User: What surface of the target does this minibinder cover? The target is the low molecular weight protein-tyrosine-phosphatase YwlE from Desulfallaceae.

Target sequence: MAKKKILFVCTGNTCRSPMAEELARRALTELYPEYRDIEFASAGLAALSNGGASCQAVCVLKEMGLDLSRHKSARVGPEDIESAVLVLTMTRAHRDHLKRLMPGDANKIFTLAEYAGSGKDIPDPFGAGLAVYRSVAEELDKLSRAMLRRFIQGLSLT

Starting binder: QPVRFLTEEEVEEEWRMRREIVRLAKKLGKEEEMHELWNEFSADILRRERRFLRRLRRKARRQ

The two are predicted to dock like this:
């Protein structure tokens, strides 16, 4: 069975997109455990290879019962976009940049927020304190659940 | 900047700049301005970051 990869993209792949990836994985298991062919990945437009998630992201997800300590940052490349069935960026700027890089894949590139039915970009917590990271993680959890509902409903309609 | 995927060296340079922005913004009490920069979601974010860093460096030299 071919895997359906959903790719989250932010700038550094140390904060927002790794958190979204792990939160979405948990949400899939909780809400749609019968869907075994959906997988998640994350990458960054300006990511260093093989870096870790930020300490704050690891800490916040640990508070939520999730382990981000094994995350390895990756820079997004064309193969990542081409192989994904859905690409979800943290901001409209990320989305628009990826669409310019990969115009042939533009129809599968959205912000997470817009795909989930919201209009607001997800702010970059880089350089901020733990409370901002918690707020971002809570928003990502909510949006990831809404995103999965839409994605799964789209599968049943085809 | 042309629309293209970044190399590892280019990424390293961008993150050196961003870390310096954080360091100077904290030193100068400009964290709110820094967060506003990064929350405005601009397509020209690199240019705006470089401009902000230049302003921070000028202010730091007066201190």
């Amino acid at each position: 069975m071919a895997k359906k990869k959903i790719l989250f993209v932010c700038t550094g792949n140390t904060c927002r997109s790794p958190m979204a990836e792990e939160l979405a994985r948990r949400a899939l298991t909780e809400l749609y455990p019968e869907y075994r062919d959906i997988e998640f990945a994350s990458a960054g437009l300006a990511a260093l290879s093989n870096g870790g998630a930020s300490c704050q992201a690891v800490c916040v997800l640990k508070e939520m019962g999730l382990d981000l300590s094994r995350h390895k940052s990756a820079r997004v490349g064309p193969e990542d976009i081409e192989s994904a069935v859905l690409v979800l960026t943290m901001t409209r700027a990320h989305r628009d940049h990826l669409k310019r890089l990969m115009p042939g894949d533009a129809n599968k590139i959205f912000t997470l927020a817009e795909y989930a039915g919201s209009g607001k970009d997800i702010p970059d917590p880089f350089g901020a304190g733990l409370a901002v990271y918690r707020s971002v993680a809570e928003e990502l959890d909510k949006l990831s659940r809404a995103m999965l509902r839409r994605f799964i409903q789209g599968l049943s309609l085809t | 900047q042309p629309v293209r995927f970044l190399t590892e060296e280019e990424v390293e340079e961008e993150w050196r700049m961003r870390r310096e922005i954080v360091r100077l913004a904290k030193k100068l009490g400009k964290e709110e301005e820094m967060h506003e920069l990064w929350n405005e979601f601009s397509a020209d974010i690199l240019r705006r970051e470089r401009r902000f860093l230049r302003r921070l460096r000028r202010k730091a030299r007066r201190q």

Advisor: It covers mostly loops, around target A46 to S49, R75 to P78 and F126, plus a helical patch at L101. All structures and binding outcomes here are computed from models, not measured.

User: What does the first round, T7S, do?

Advisor: It is predicted to weaken binding. Binder loop residue T7 only grazes target R75, and the variant has no reliable pose, so contacts don't explain why losing a methyl group matters.

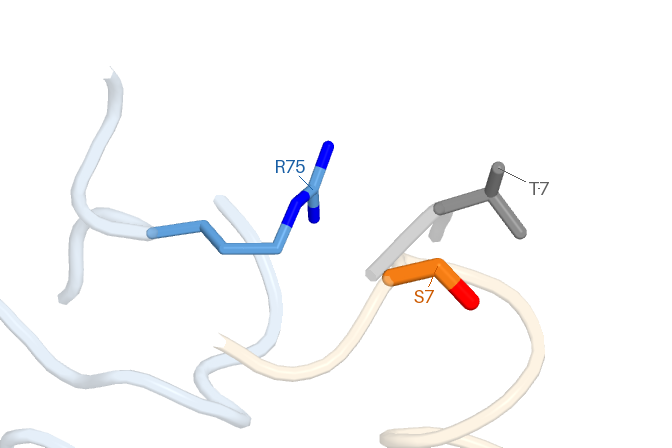
T7S overlaid on the earlier pose by target R75, with the old side chain gray, the new one orange and the target blue. Here and below, any dashes link polar atoms that lie close in one sampled model; the text counts only contacts that most of the models share.

User: And F5R/F41V?

Advisor: The pair is predicted to be severely damaging. In the binder's loops, F5 lies against target V76, G77, P78, L101 and M102, and F41 against target T91, D121, I122 and P123. The variant cannot be placed confidently. Lost aromatic packing is a likely cause, though neither substitution is isolated.

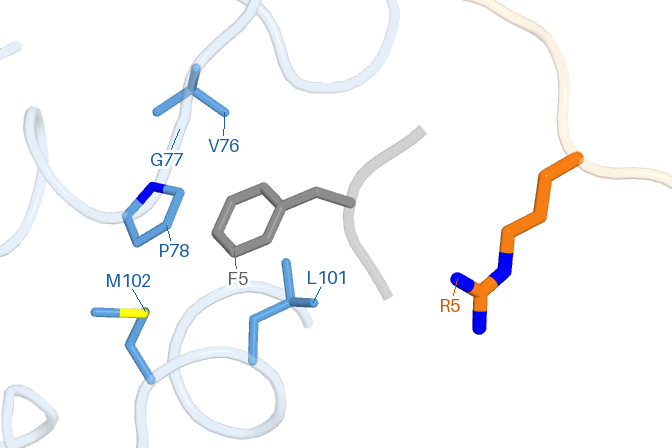
F5R superimposed on the earlier pose, with target V76, P78, L101 and M102.

User: What about E8Y?

Advisor: It is predicted to be highly deleterious. E8, in the binder's first helix, forms a salt bridge with target R75, hydrogen-bonds to S49 and rests on L48. Tyrosine's placement is uncertain, but a neutral ring cannot supply that charge pairing.

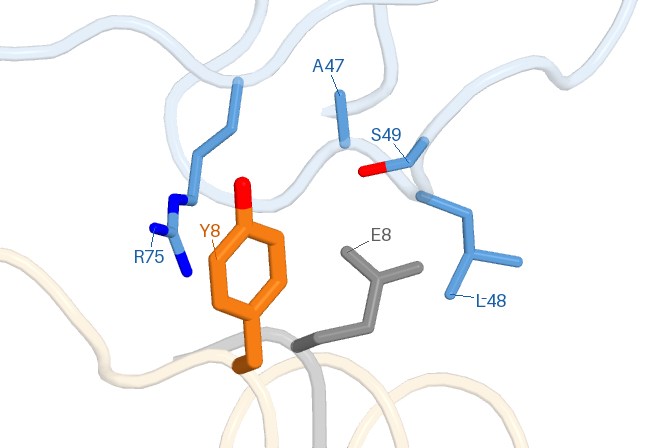
E8Y beside target L48, S49 and R75.

User: How does R4V/V11I fare?

Advisor: Binding is predicted to weaken. Binder loop residue R4 brushes target L101, while V11 in the first helix sits against target A46, A47 and L48. No dependable pose emerges. Isoleucine might crowd a snug site, but R4V could also be responsible.

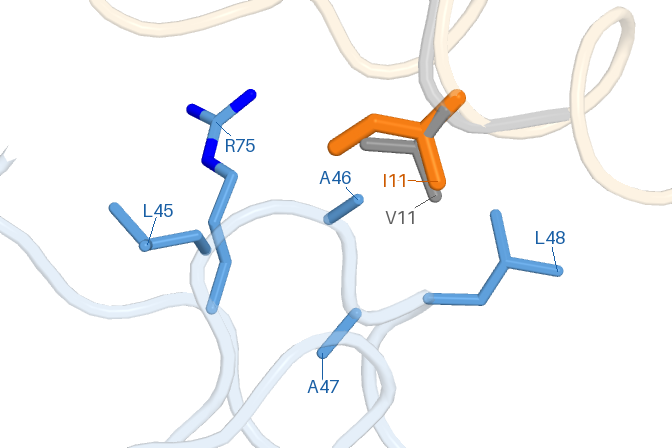
V11I with target A46, A47 and L48.

User: What happens with F5N?

Advisor: It is predicted to weaken binding greatly. The new contacts are unresolved, but a small polar amide probably cannot replace phenylalanine on the greasy patch around target P78 and L101.

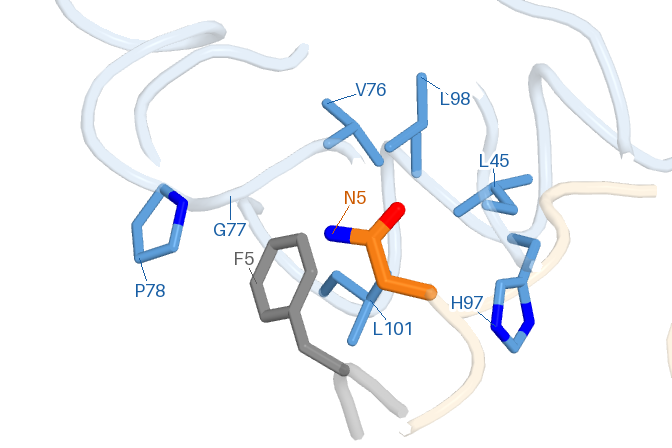
F5N laid over the earlier pose, near target V76, P78 and L101.

User: And F5Y?

Advisor: This is predicted to be damaging, though less so than asparagine. There is no trustworthy pose. Keeping the ring may preserve some packing, while the added hydroxyl may be awkward to bury.

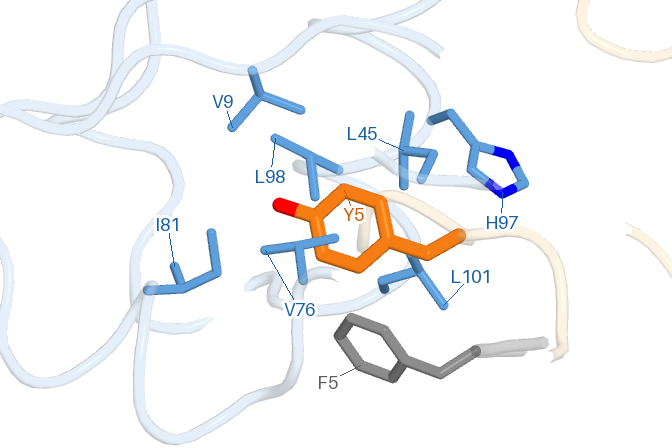
F5Y on the earlier pose, among target V76, I81, L98 and L101.

User: What does R4I do?

Advisor: It is predicted to be deleterious. Binder R4 has only a glancing contact with target L101, and the variant's placement is unclear, leaving the result unexplained.

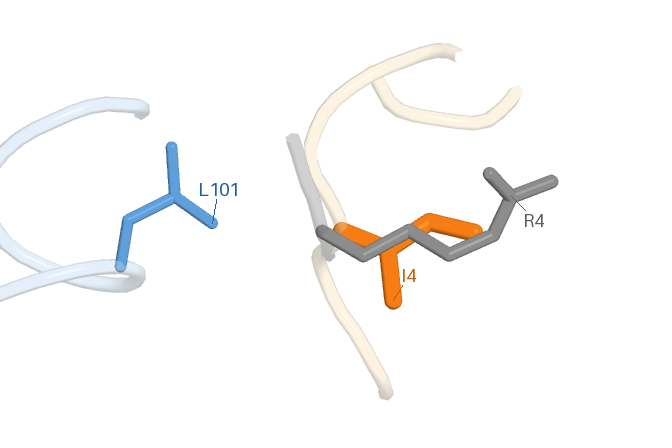
R4I next to target L101.

User: How about R18K/F41S?

Advisor: Together they are predicted to weaken binding sharply. R18, in the binder's first helix, skims target T11 and A46, and lysine keeps its charge. Serine removes the ring that lay on target I122 and P123. That seems the larger disruption, but with paired substitutions and no reliable pose, it remains an inference.

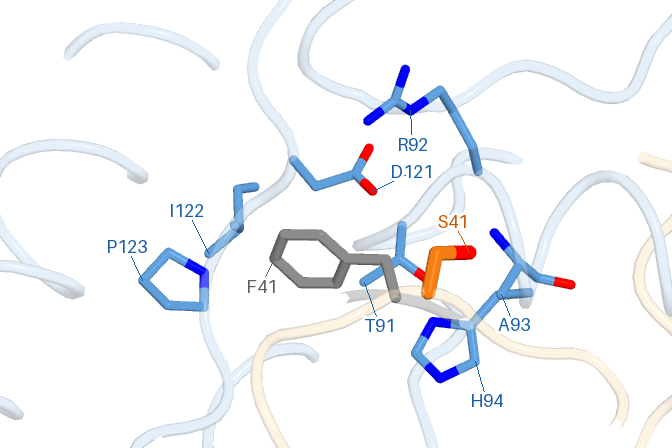
F41S overlaid on the earlier pose, with target T91, D121, I122 and P123.

User: And T7W/V11Y?

Advisor: This round is predicted to be very damaging. Both positions gain bulky rings, and the binder has no convincing placement. Tyrosine may not fit where valine met target A46 to L48, although tryptophan near target R75 could contribute.

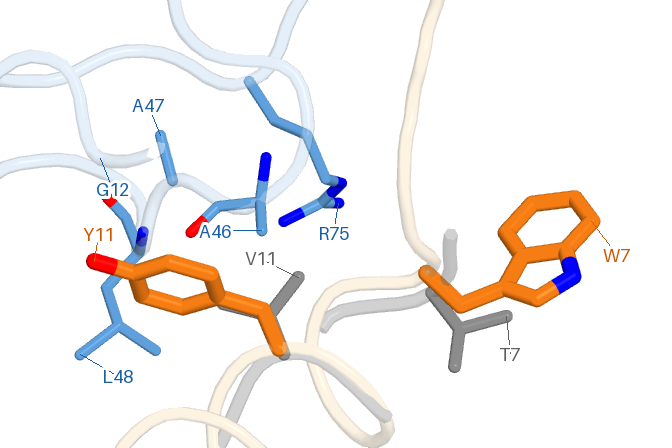
T7W/V11Y set on the earlier pose, by target A46, A47, L48 and R75.

User: What comes of R4S?

Advisor: It is predicted to weaken binding, and the pose is uncertain. Polar serine and hydrophobic isoleucine both fall short, so arginine may offer something, perhaps charge, that its faint contact with target L101 doesn't reveal.

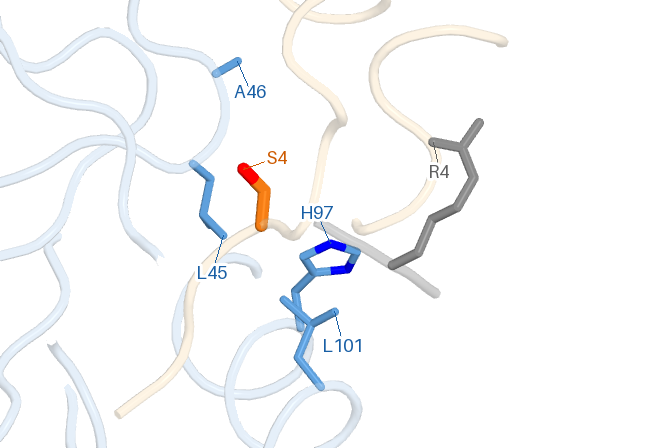
R4S superimposed on the earlier pose, with target L45, A46, H97 and L101.

User: And F41R?

Advisor: It is predicted to be deleterious. Arginine's contacts cannot be assigned, but a flexible charged chain plausibly packs less well than phenylalanine against target T91, I122 and P123.

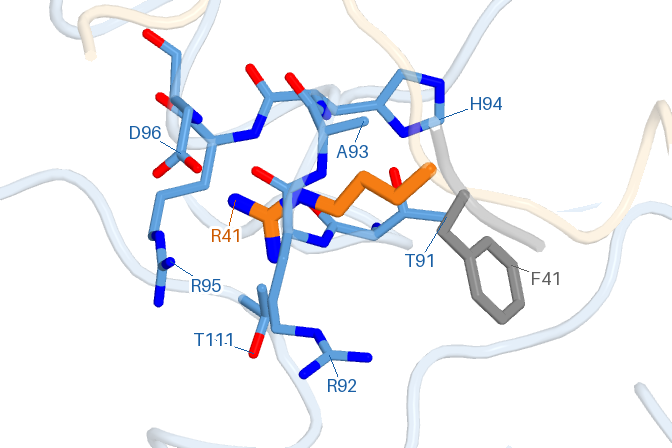
F41R on the earlier pose, near target T91, R92, A93 and H94.

User: What about E12Q?

Advisor: It is predicted to be neutral. Both glutamate and glutamine lean on target L48 from the binder's first helix, suggesting that the charge is dispensable. The starting design remains the incumbent.

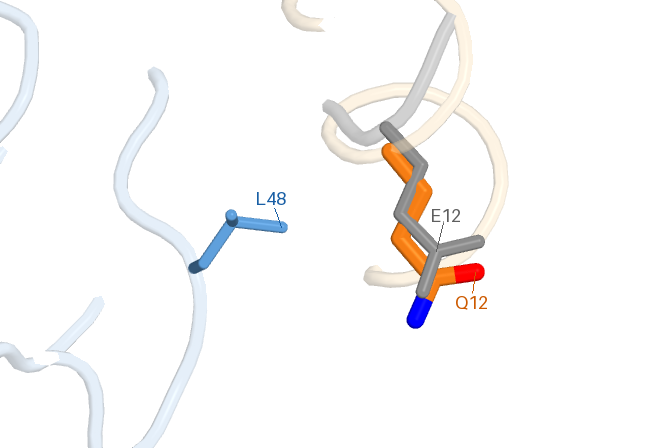
E12Q against target L48.

User: How does V11R/V22A do?

Advisor: The pair is predicted to be damaging, and yields no firm pose. Arginine brings bulk and charge to the position facing target A46 to L48, while alanine shortens a first-helix side chain that met target F126. Either could cost packing.

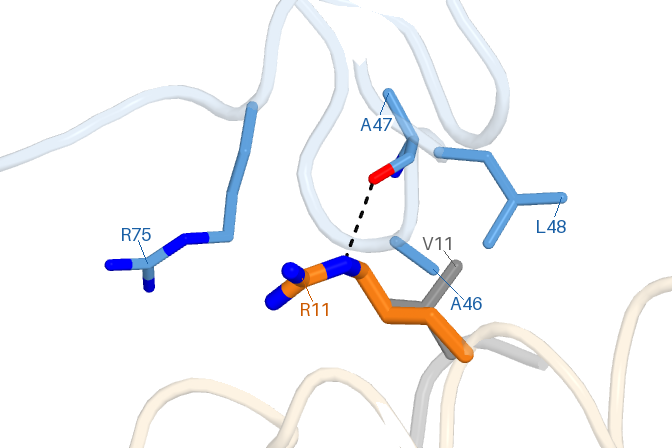
V11R with target A46, A47, L48 and R75.

User: And E14Y?

Advisor: It is predicted to strengthen binding greatly. E14, in the binder's first helix, hardly reaches target A46, whereas tyrosine packs against both T11 and A46, probably filling space that glutamate left open. Binder R18 also gains a salt bridge to target D124, and binder F41 gains packing on target T11 and L45, while binder E8 loses its packing on target L48. This variant becomes the incumbent.

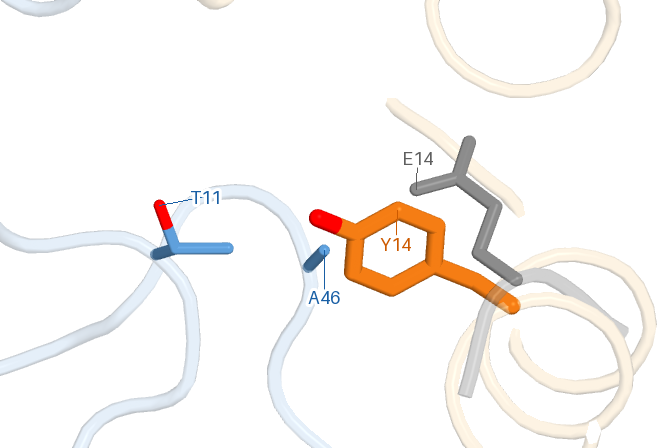
E14Y beside target T11 and A46.

User: What does E8L/Y14T do to it?

Advisor: It is predicted to be highly deleterious. Binder L8 loses the hydrogen bonds to target S49 and the salt bridge to R75, which it now only grazes. Binder T14 scarcely meets target A46, and binder E12 no longer packs against target L48. Both the polar and the aromatic losses probably count.

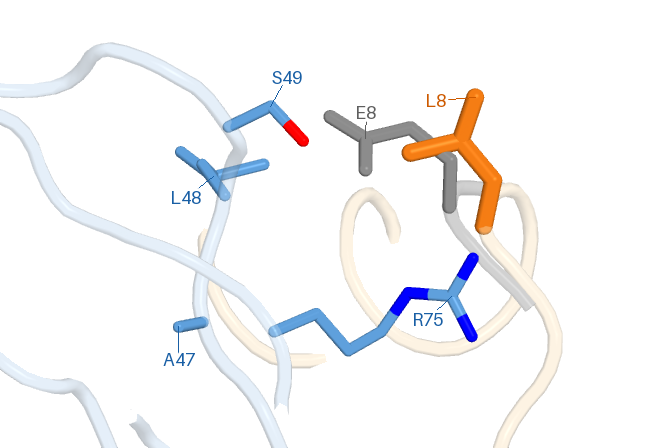
E8L near target L48, S49 and R75.

User: And L6P/W15F?

Advisor: Binding is predicted to weaken greatly. Binder loop residue L6 rests on target A46 and makes a backbone hydrogen bond to R75. Proline, which has no backbone NH, only brushes that area. In the first helix, phenylalanine keeps W15's contact with target G12 and trades target F126 for L48, but lacks the indole NH to bond with target A46's backbone. Either lost bond could matter.

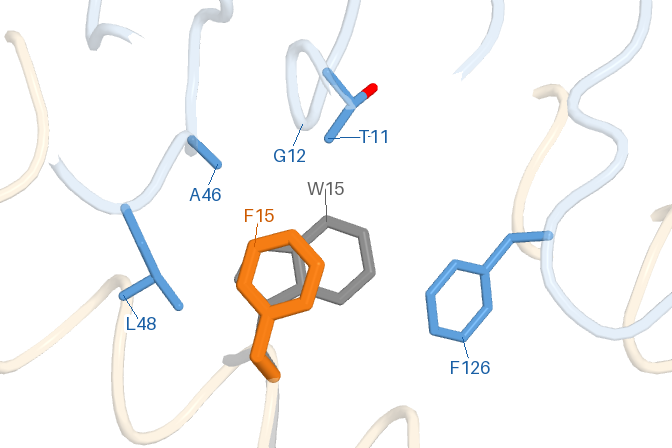
W15F among target G12, A46, L48 and F126.

User: What about N39A/A43S?

Advisor: The pair is predicted to be beneficial and is carried forward. Binder position 39, in the second helix, only skims target A93 before and after, as loop position 43 does target H97. Binder F41 gains packing on target A93, so the effect may be indirect, and neither substitution can be credited alone.

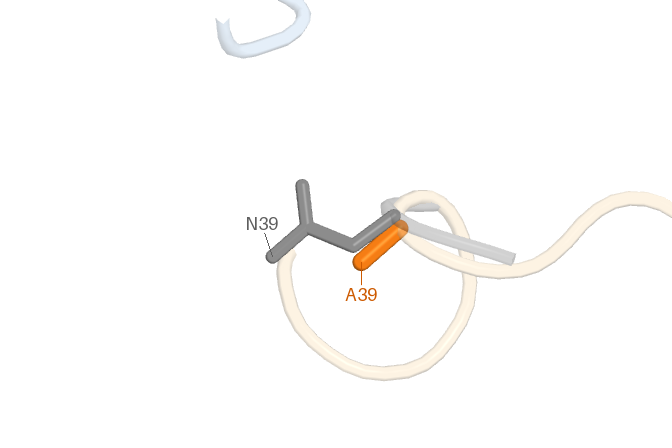
N39A, with no target residue close enough to be drawn.

User: Which design is best overall?

Advisor: The one carrying E14Y/N39A/A43S, which has a confidently modelled interface and is predicted to bind far better than the start.

Final binder: QPVRFLTEEEVEEYWRMRREIVRLAKKLGKEEEMHELWAEFSSDILRRERRFLRRLRRKARRQ

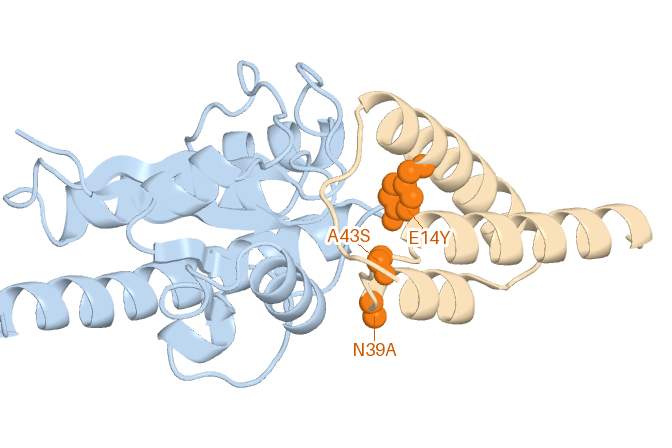
The final complex, with the target pale blue, the binder pale orange and side chains changed from the start as orange spheres.

User: What does this target want from a binder?

Advisor: The predictions favor aromatic packing at several binder positions: F5 on the patch around target P78 and L101, Y14 against target T11 and A46, and F41, which ends up on target T11, L45, A46, A93, H94 and H97. They also favor glutamate at binder position 8, pairing with target R75 and S49.

Evidence from paired substitutions is less direct, but supports keeping binder L6 and W15 for their packing and hydrogen bonds, compact V11 against target A46 to L48, and V22 on target F126. Binder R18 bridges to target D124, A39 and S43 are favored together, and position 12 accepts glutamate or glutamine.

The predictions argue against polar replacements for binder F5, even tyrosine, a positive charge at 41 and losing the acid at 8, and probably against extra bulk at 11 or proline at 6. They also favor retaining binder R4 and T7, although both make little contact with the target.